Designing an antibody Fv against a YlbF family regulator

The binder covered a largely helical surface on the YlbF family regulator of Agrilactobacillus fermenti, where hydrophobic side chains lay among polar and charged ones. Every structure and binding outcome described here came from computation, and none was measured.

Target sequence: MADKQLDQQLAALPADIRQALTAVTEAIAAVPTIQTYQQIEAQVKHNRPLQKQQQQLERAQKEIVAYQRIQKNKAALAAKTKADHLEKAIETDPLTIAYRQSLYEANELLEYMTHYFQAQLDKILADKDQ

Starting Fv: VH: EVQLVESGGGLVQPGRSLTLSCGASGFTFSLYAMHWVRQAPGKGLEWVSGISGDGSSTGYADSVKGRFIISRDNAKNSLYLHMRSLTAEDTALYYCAKGLAVIIIGLGGMDYWGQGTLVTVSS VL: QSVLTQPPSVSAAPGQKVAISCSGSTSTIRYSRVSWYQQFPGTAPKLLLYDNNKRPSGIPDRFSGSKSGTSATLGITGLQTGDEAVYFCSTWQVFFKRALFGGGTKLTVL

The predicted pose of the binder on its target:
Amino acid sequence: MADKQLDQQLAALPADIRQALTAVTEAIAAVPTIQTYQQIEAQVKHNRPLQKQQQQLERAQKEIVAYQRIQKNKAALAAKTKADHLEKAIETDPLTIAYRQSLYEANELLEYMTHYFQAQLDKILADKDQ
Amino acid sequence: EVQLVESGGGLVQPGRSLTLSCGASGFTFSLYAMHWVRQAPGKGLEWVSGISGDGSSTGYADSVKGRFIISRDNAKNSLYLHMRSLTAEDTALYYCAKGLAVIIIGLGGMDYWGQGTLVTVSS
Amino acid sequence: QSVLTQPPSVSAAPGQKVAISCSGSTSTIRYSRVSWYQQFPGTAPKLLLYDNNKRPSGIPDRFSGSKSGTSATLGITGLQTGDEAVYFCSTWQVFFKRALFGGGTKLTVL
């Protein structure tokens, strides 16, 4: 979906601009920071203990709502305590910490490159309006 | 200039469905995450849902999970929220908001917001 | 329901300073980045700060942010009557793919 709109915008540009945009996109995918994020994301997806904890947390969160609706406050508090424990365990897991750090670094790099790329494109298009 | 215009709100009976739309302009829509945030009358802000720029990643608040579906059409610069099984607790002004992040749906916050579209769920 | 706790209201005189707190947990604040929003009556929220302490273009430097442990703070110096609004903190939980808002703090400028 998004790729089709971008492809149409690229096709409307002069060939030298389109070629430069393609080269930048390919270089971004090869950057070690992006590759590190992708590797860690795959490790998170295959980590059965984290996935199980996430499922347990989702269940506990649903129990909080269900018990509150029927005014079983002791049960709701117990479910909340379980959810808080699971959230803390998940967020402090070394793999989760690495995942967050790699994602923040990848996102900052992509935002910088996207901003720089858009600024260069805007400059080229403004010069052609002369 | 960034502009976000919500539409599709209205009065609807409990149990019914409604689809909200948000038209975007003034930025490269497909590069940025988008969000729905709601505000019940006289109440605070509640994040509802978010979607990554390419639509491959979505997130939902627990209160709407399983009932609401966020989607986007990057060719039309449009964001959607399909709401099913509506209840009175869903009554709110629904804002469309642009994220700052490219990969992480919510990183950097939401730098531009629309004016909102009102959804009232009442018999 | 919000899991980020803000005081319901704060007040100060013009020219003074104020701090608005946002309290959470390891998962909602310590390992997350905090954003702050300003909302005037009848208008959409406006982003004031992101990534704990960064200001978007057009936000004056008398708005500042900090984070320590499981608490974040919005600081406003040189208060103006035009700063009277509701202020929300917000965080994004990367692993859980969800955003949270605080309940909001109404700032009254005397």

Binder residues are marked HC (heavy chain) or LC (light chain), and unmarked residues belong to the target. Numbering is sequential along each chain. At the start, HC CDR-H3 lay against the helix spanning L103 to L110, while LC CDR-L1 and CDR-L3 covered the stretch from E87 to Y104 and reached Q54 and L57. Each round mutated the parent, meaning the best design up to that point.

Round 1. Provided HC I104L and HC L107I were present, the binder's hold was predicted to tighten. HC L104 left L103 and N107 for Y37, while HC I107 kept N107 and exchanged Y104 for L103. Both CDR-H3 mutations altered branching without altering size, so a better hydrophobic fit was the likely cause. Both were carried forward.

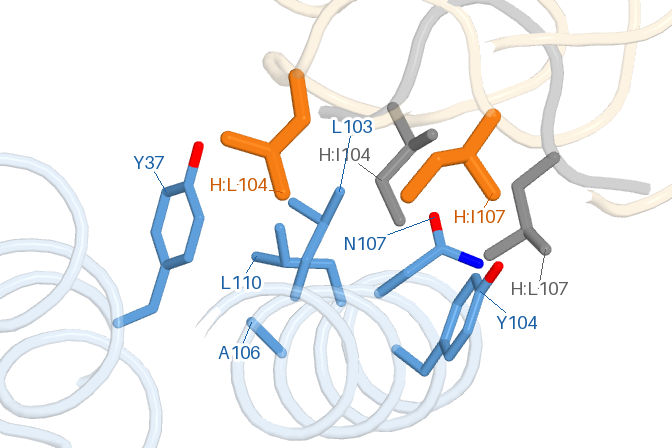
HC I104L and HC L107I near Y37, L103, Y104 and N107, with old side chains gray, new ones orange and target residues blue. Here and below, any dashes link polar atoms that lie close in one sampled model; the discussion ignores those that don't recur across predictions.

Round 2. The LC T28R and LC Y31N variant was predicted to lose affinity. In CDR-L1, LC R28 turned a marginal contact with E87 into a salt bridge, but LC S27 lost that glutamate. The shorter LC N31 gave up E91 and moved its backbone hydrogen bond from Y104 to R100. The lost packing apparently outweighed the salt bridge, and the parent was kept.

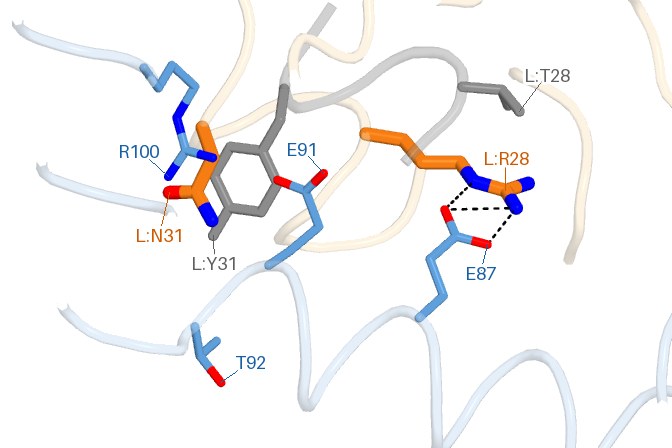
LC T28R and LC Y31N near E87, E91 and R100.

Round 3. The modelled grip of the LC Y50H and LC D51H variant loosened. LC H51, in CDR-L2, removed a negative charge beside E111 but only grazed the target, and framework residue LC H50 lost the tyrosine's faint contact with E111. These small changes did not explain the decline. Neither mutation was kept.

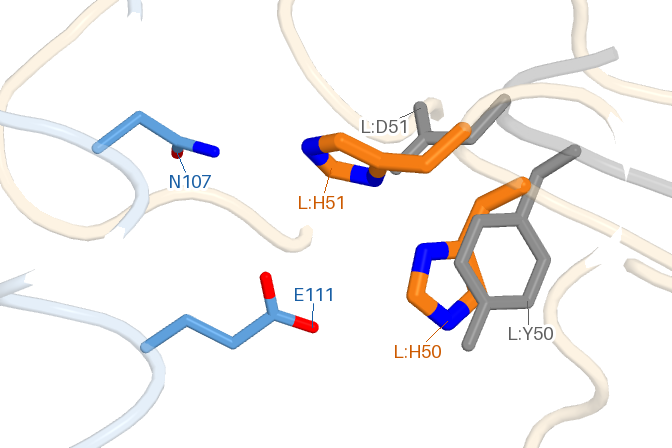
LC Y50H and LC D51H near N107 and E111.

Round 4. In the presence of LC V94L and LC F95R, predicted binding appeared greatly diminished, and the binder could not be placed reliably. In the parent's CDR-L3, LC V94 had rested against Y99, R100, L103 and Y104, and LC F95 among V44, L50, Q54, I90 and T96. Burying a charge in that largely nonpolar pocket was a plausible cause, though crowding by LC L94 was also possible. The pair was discarded.

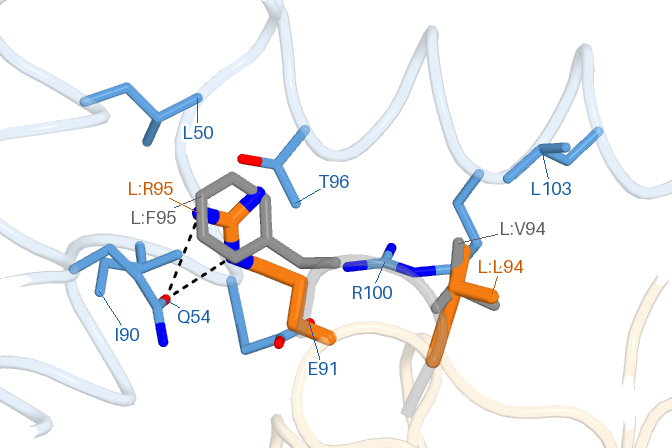
LC V94L and LC F95R near L50, I90, T96, R100 and L103.

Round 5. HC V102M and HC L104A were expected to raise affinity. Where valine had only brushed L110 and T114, the longer HC M102 lay against L110, E111 and T114, while the small HC A104 traded Y37 for L103. The binder shifted, and the backbones of HC M102 and HC I103 hydrogen-bonded to N107. Closer seating of the loop probably offset the lost salt bridge between LC R33 and E108. This variant became the parent.

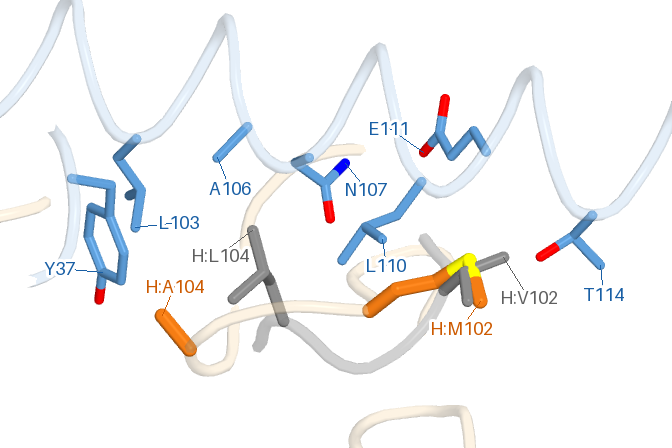
HC V102M and HC L104A near Y37, L103, L110, E111 and T114.

Round 6. With LC Y31M and LC R98S in place, the hold was predicted to loosen. LC M31 preserved the tyrosine's contacts with E91 and R100, LC S98 lost only a slight touch on Q61, and LC V94 parted from Y104. The contacts offered no clear explanation, and the parent stood.

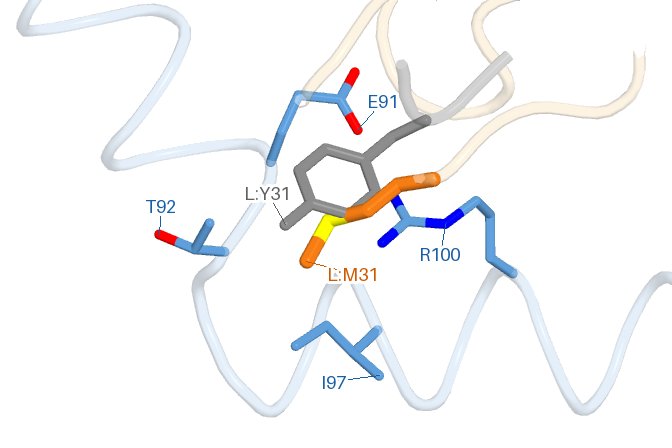
LC Y31M near E91 and R100.

Round 7. The HC I107H and LC R33V variant was predicted to lose much affinity. The more polar HC H107 kept Y104 but lost L103, the short LC V33 no longer reached Y104, and the binder moved. Thinner coverage of these neighboring hydrophobic residues probably caused the drop. Both mutations were rejected.

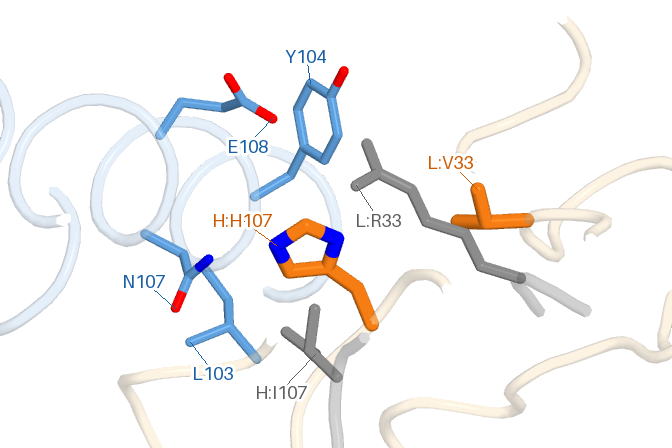
HC I107H and LC R33V near L103 and Y104.

Round 8. The computed grip of the LC T26K and LC F96L variant slackened. LC K26 lost a marginal contact with the likewise positive K88. LC L96 left the hydrophobic L57 and I90 for E87 and E91, presumably poorer partners for leucine. A new salt bridge from LC K54 to E108 did not compensate, and the parent remained.

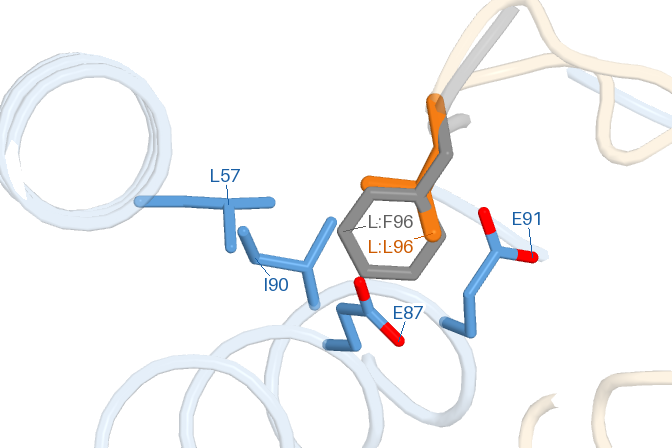
LC F96L near L57, E87, I90 and E91, with the old binder laid onto the new pose.

Round 9. With HC I103L and LC R33W, modelled binding appeared essentially unaffected. HC L103 reproduced the isoleucine's contacts with Y37, L103, A106 and L110 and its backbone bond to N107. LC W33 kept Y104 and added R100, while nearby contacts were both gained and lost. The replacements seemed tolerable, but the parent was retained.

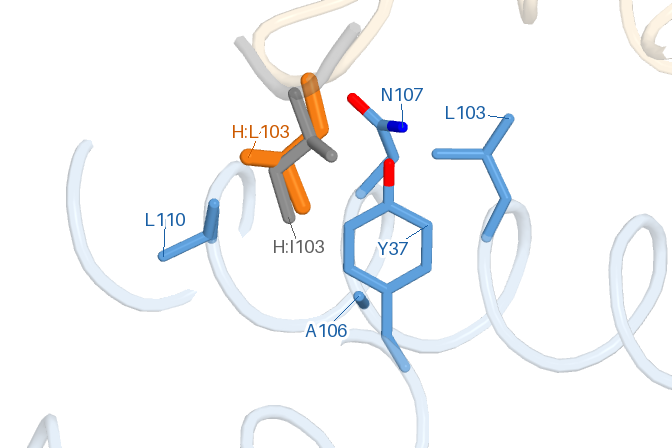
HC I103L near Y37, L103, A106, N107 and L110.

Round 10. LC F95W and LC F96W were expected to lower affinity. LC W95 stayed in the pocket, added T96 and Y99, and hydrogen-bonded to Q54. LC W96 added Q54 to L57 and I90. These richer contacts did not explain the result, although adjacent tryptophans may have strained the loop. Neither was adopted.

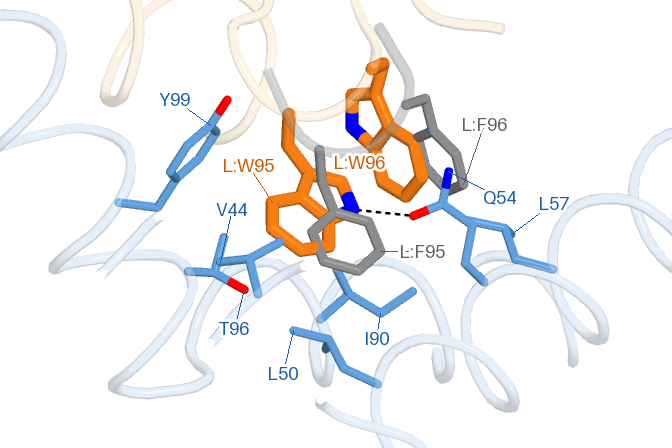
LC F95W and LC F96W near Q54, L57, I90, T96 and Y99.

Round 11. Given HC M102V and LC F96L, the hold was predicted to weaken. HC V102 kept L110 and the backbone bond to N107 but fell short of E111 and T114. LC L96 kept L57 and lost I90. Both smaller side chains covered less of the target, which probably accounted for the loss. The parent was unchanged.

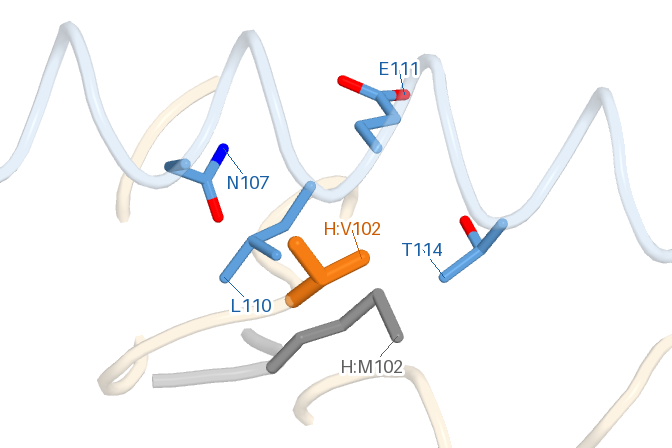
HC M102V near N107, L110, E111 and T114.

Round 12. The LC Y31Q and LC F95Y variant was predicted to gain affinity. LC Q31 kept E91, added T92 and hydrogen-bonded to R100 through both backbone and side chain. LC Y95 stayed against V44 and I90, exchanged L50 for T96 and hydrogen-bonded to Q54. Adding polar bonds while preserving packing likely helped, and both mutations entered the parent.

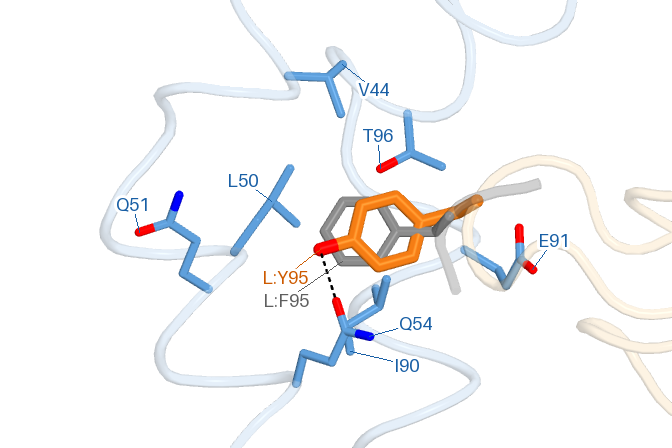
LC F95Y near V44, L50, Q54, I90 and T96.

Round 13. The predicted grip of the HC I103W and LC R33Y variant loosened sharply, leaving no dependable model of the complex. HC I103 had nestled among Y37, L103, A106, N107 and L110, and LC R33 against Y104. Since a large ring at LC 33 had been tolerated in round 9, excess bulk at HC 103 was the likelier cause. The variant was dropped.

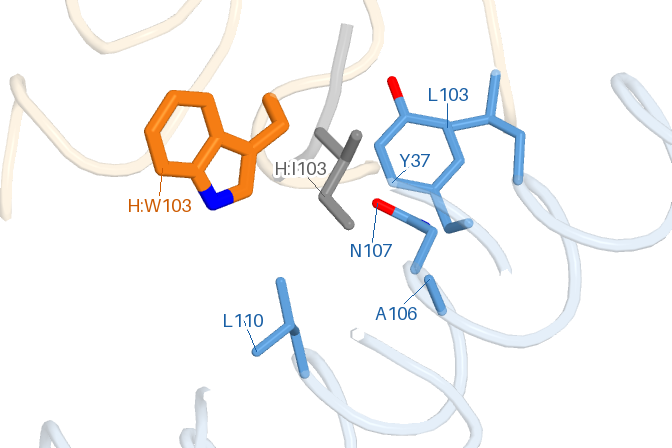
HC I103W near Y37, L103, A106 and L110, with the variant laid onto the earlier design's pose.

Round 14. In the presence of LC Q31Y and LC Y95I, computed binding appeared diminished. LC Y31 lost E91 and the hydrogen bonds to R100. LC I95 touched I90, T96 and Y99 but no longer reached V44 or Q54. The missing polar bonds and less complete filling of the pocket were probably responsible. The parent stayed.

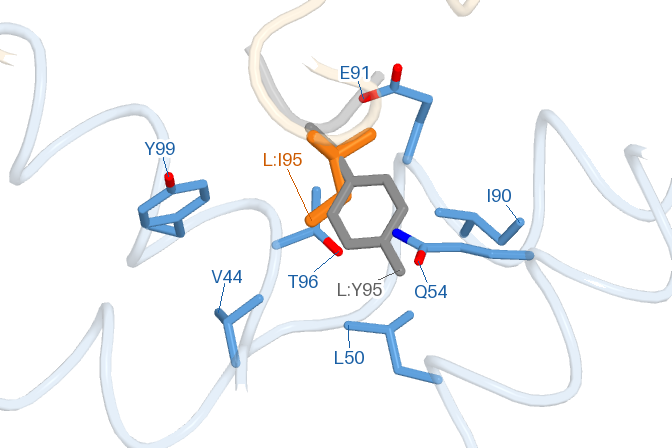
LC Y95I near V44, Q54, I90, T96 and Y99.

Round 15. LC Q31Y and LC F96L were expected to reduce affinity. LC Y31 gained I97 and kept the backbone bond to R100, but lost E91 and the side-chain bond. LC L96 held L57 and E87 while losing I90 and E91. Leucine again seemed a poor substitute for the ring, though it was never tested alone. Both mutations were set aside.

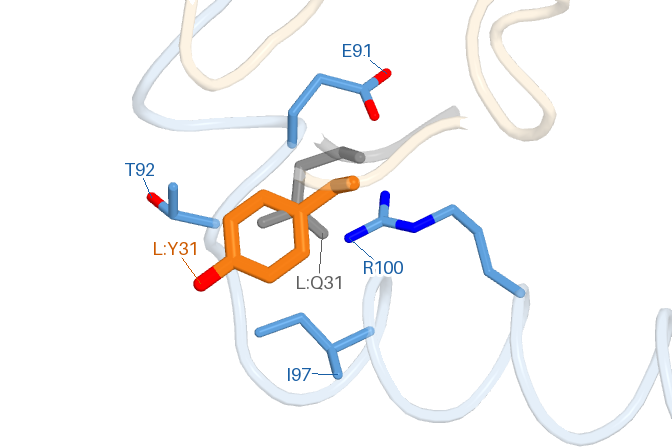
LC Q31Y near E91, T92, I97 and R100.

Round 16. With HC M102V and LC Y95L present, the hold was predicted to loosen greatly. HC V102 lost T114. LC L95 touched T96 and Y99 and made a backbone bond to Q54, but abandoned V44 and I90, and CDR-L1 lost contacts with E87, K88 and E91. Weakening both ends of the interface at once may have explained the size of the drop. The parent was kept.

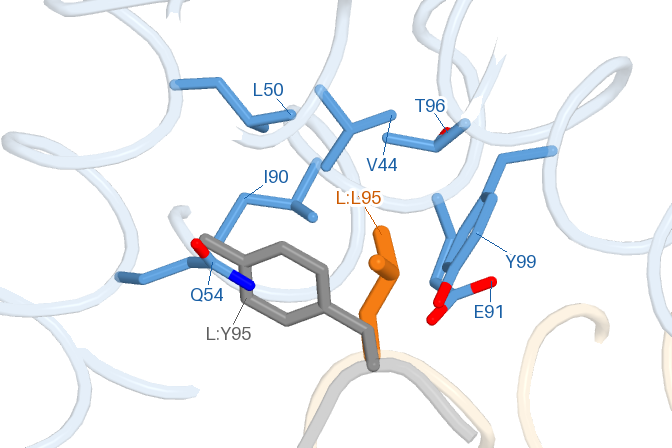
LC Y95L near V44, Q54, I90, T96 and Y99.

The best design came from round 12 and differed from the start by HC V102M, HC I104A, HC L107I, LC Y31Q and LC F95Y. Its interface was modelled with confidence, and its predicted binding was far better than that of the starting Fv.

Final Fv: VH: EVQLVESGGGLVQPGRSLTLSCGASGFTFSLYAMHWVRQAPGKGLEWVSGISGDGSSTGYADSVKGRFIISRDNAKNSLYLHMRSLTAEDTALYYCAKGLAMIAIGIGGMDYWGQGTLVTVSS VL: QSVLTQPPSVSAAPGQKVAISCSGSTSTIRQSRVSWYQQFPGTAPKLLLYDNNKRPSGIPDRFSGSKSGTSATLGITGLQTGDEAVYFCSTWQVYFKRALFGGGTKLTVL

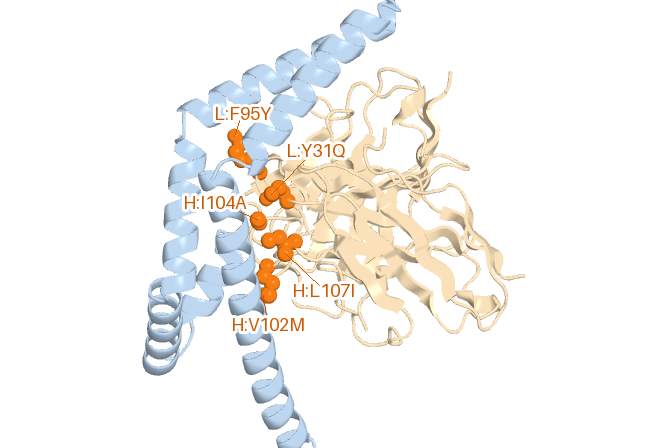
The final complex, with the target pale blue, the binder pale orange and side chains that differ from the start shown as orange spheres.

Because mutations came in pairs, the preferences at single positions remained inferences. In CDR-H3, the predictions favored a long, flexible side chain at HC 102 reaching L110, E111 and T114, and isoleucine or leucine at HC 103, with both backbones bonded to N107. They also favored small HC A104 and aliphatic HC I107 against L103.

On the light chain, they favored LC Q31 bonding to R100, a large side chain at LC 33 over Y104, and LC V94 against Y99, R100 and L103. Single aromatic rings suited CDR-L3, with LC Y95 filling the V44 and I90 pocket while bonding to Q54, and LC F96 spanning L57 and I90. The predictions argued against charged or aliphatic residues at LC 95, leucine at LC 96, paired tryptophans at those positions, great bulk at HC 103, and trading packing for exposed salt bridges.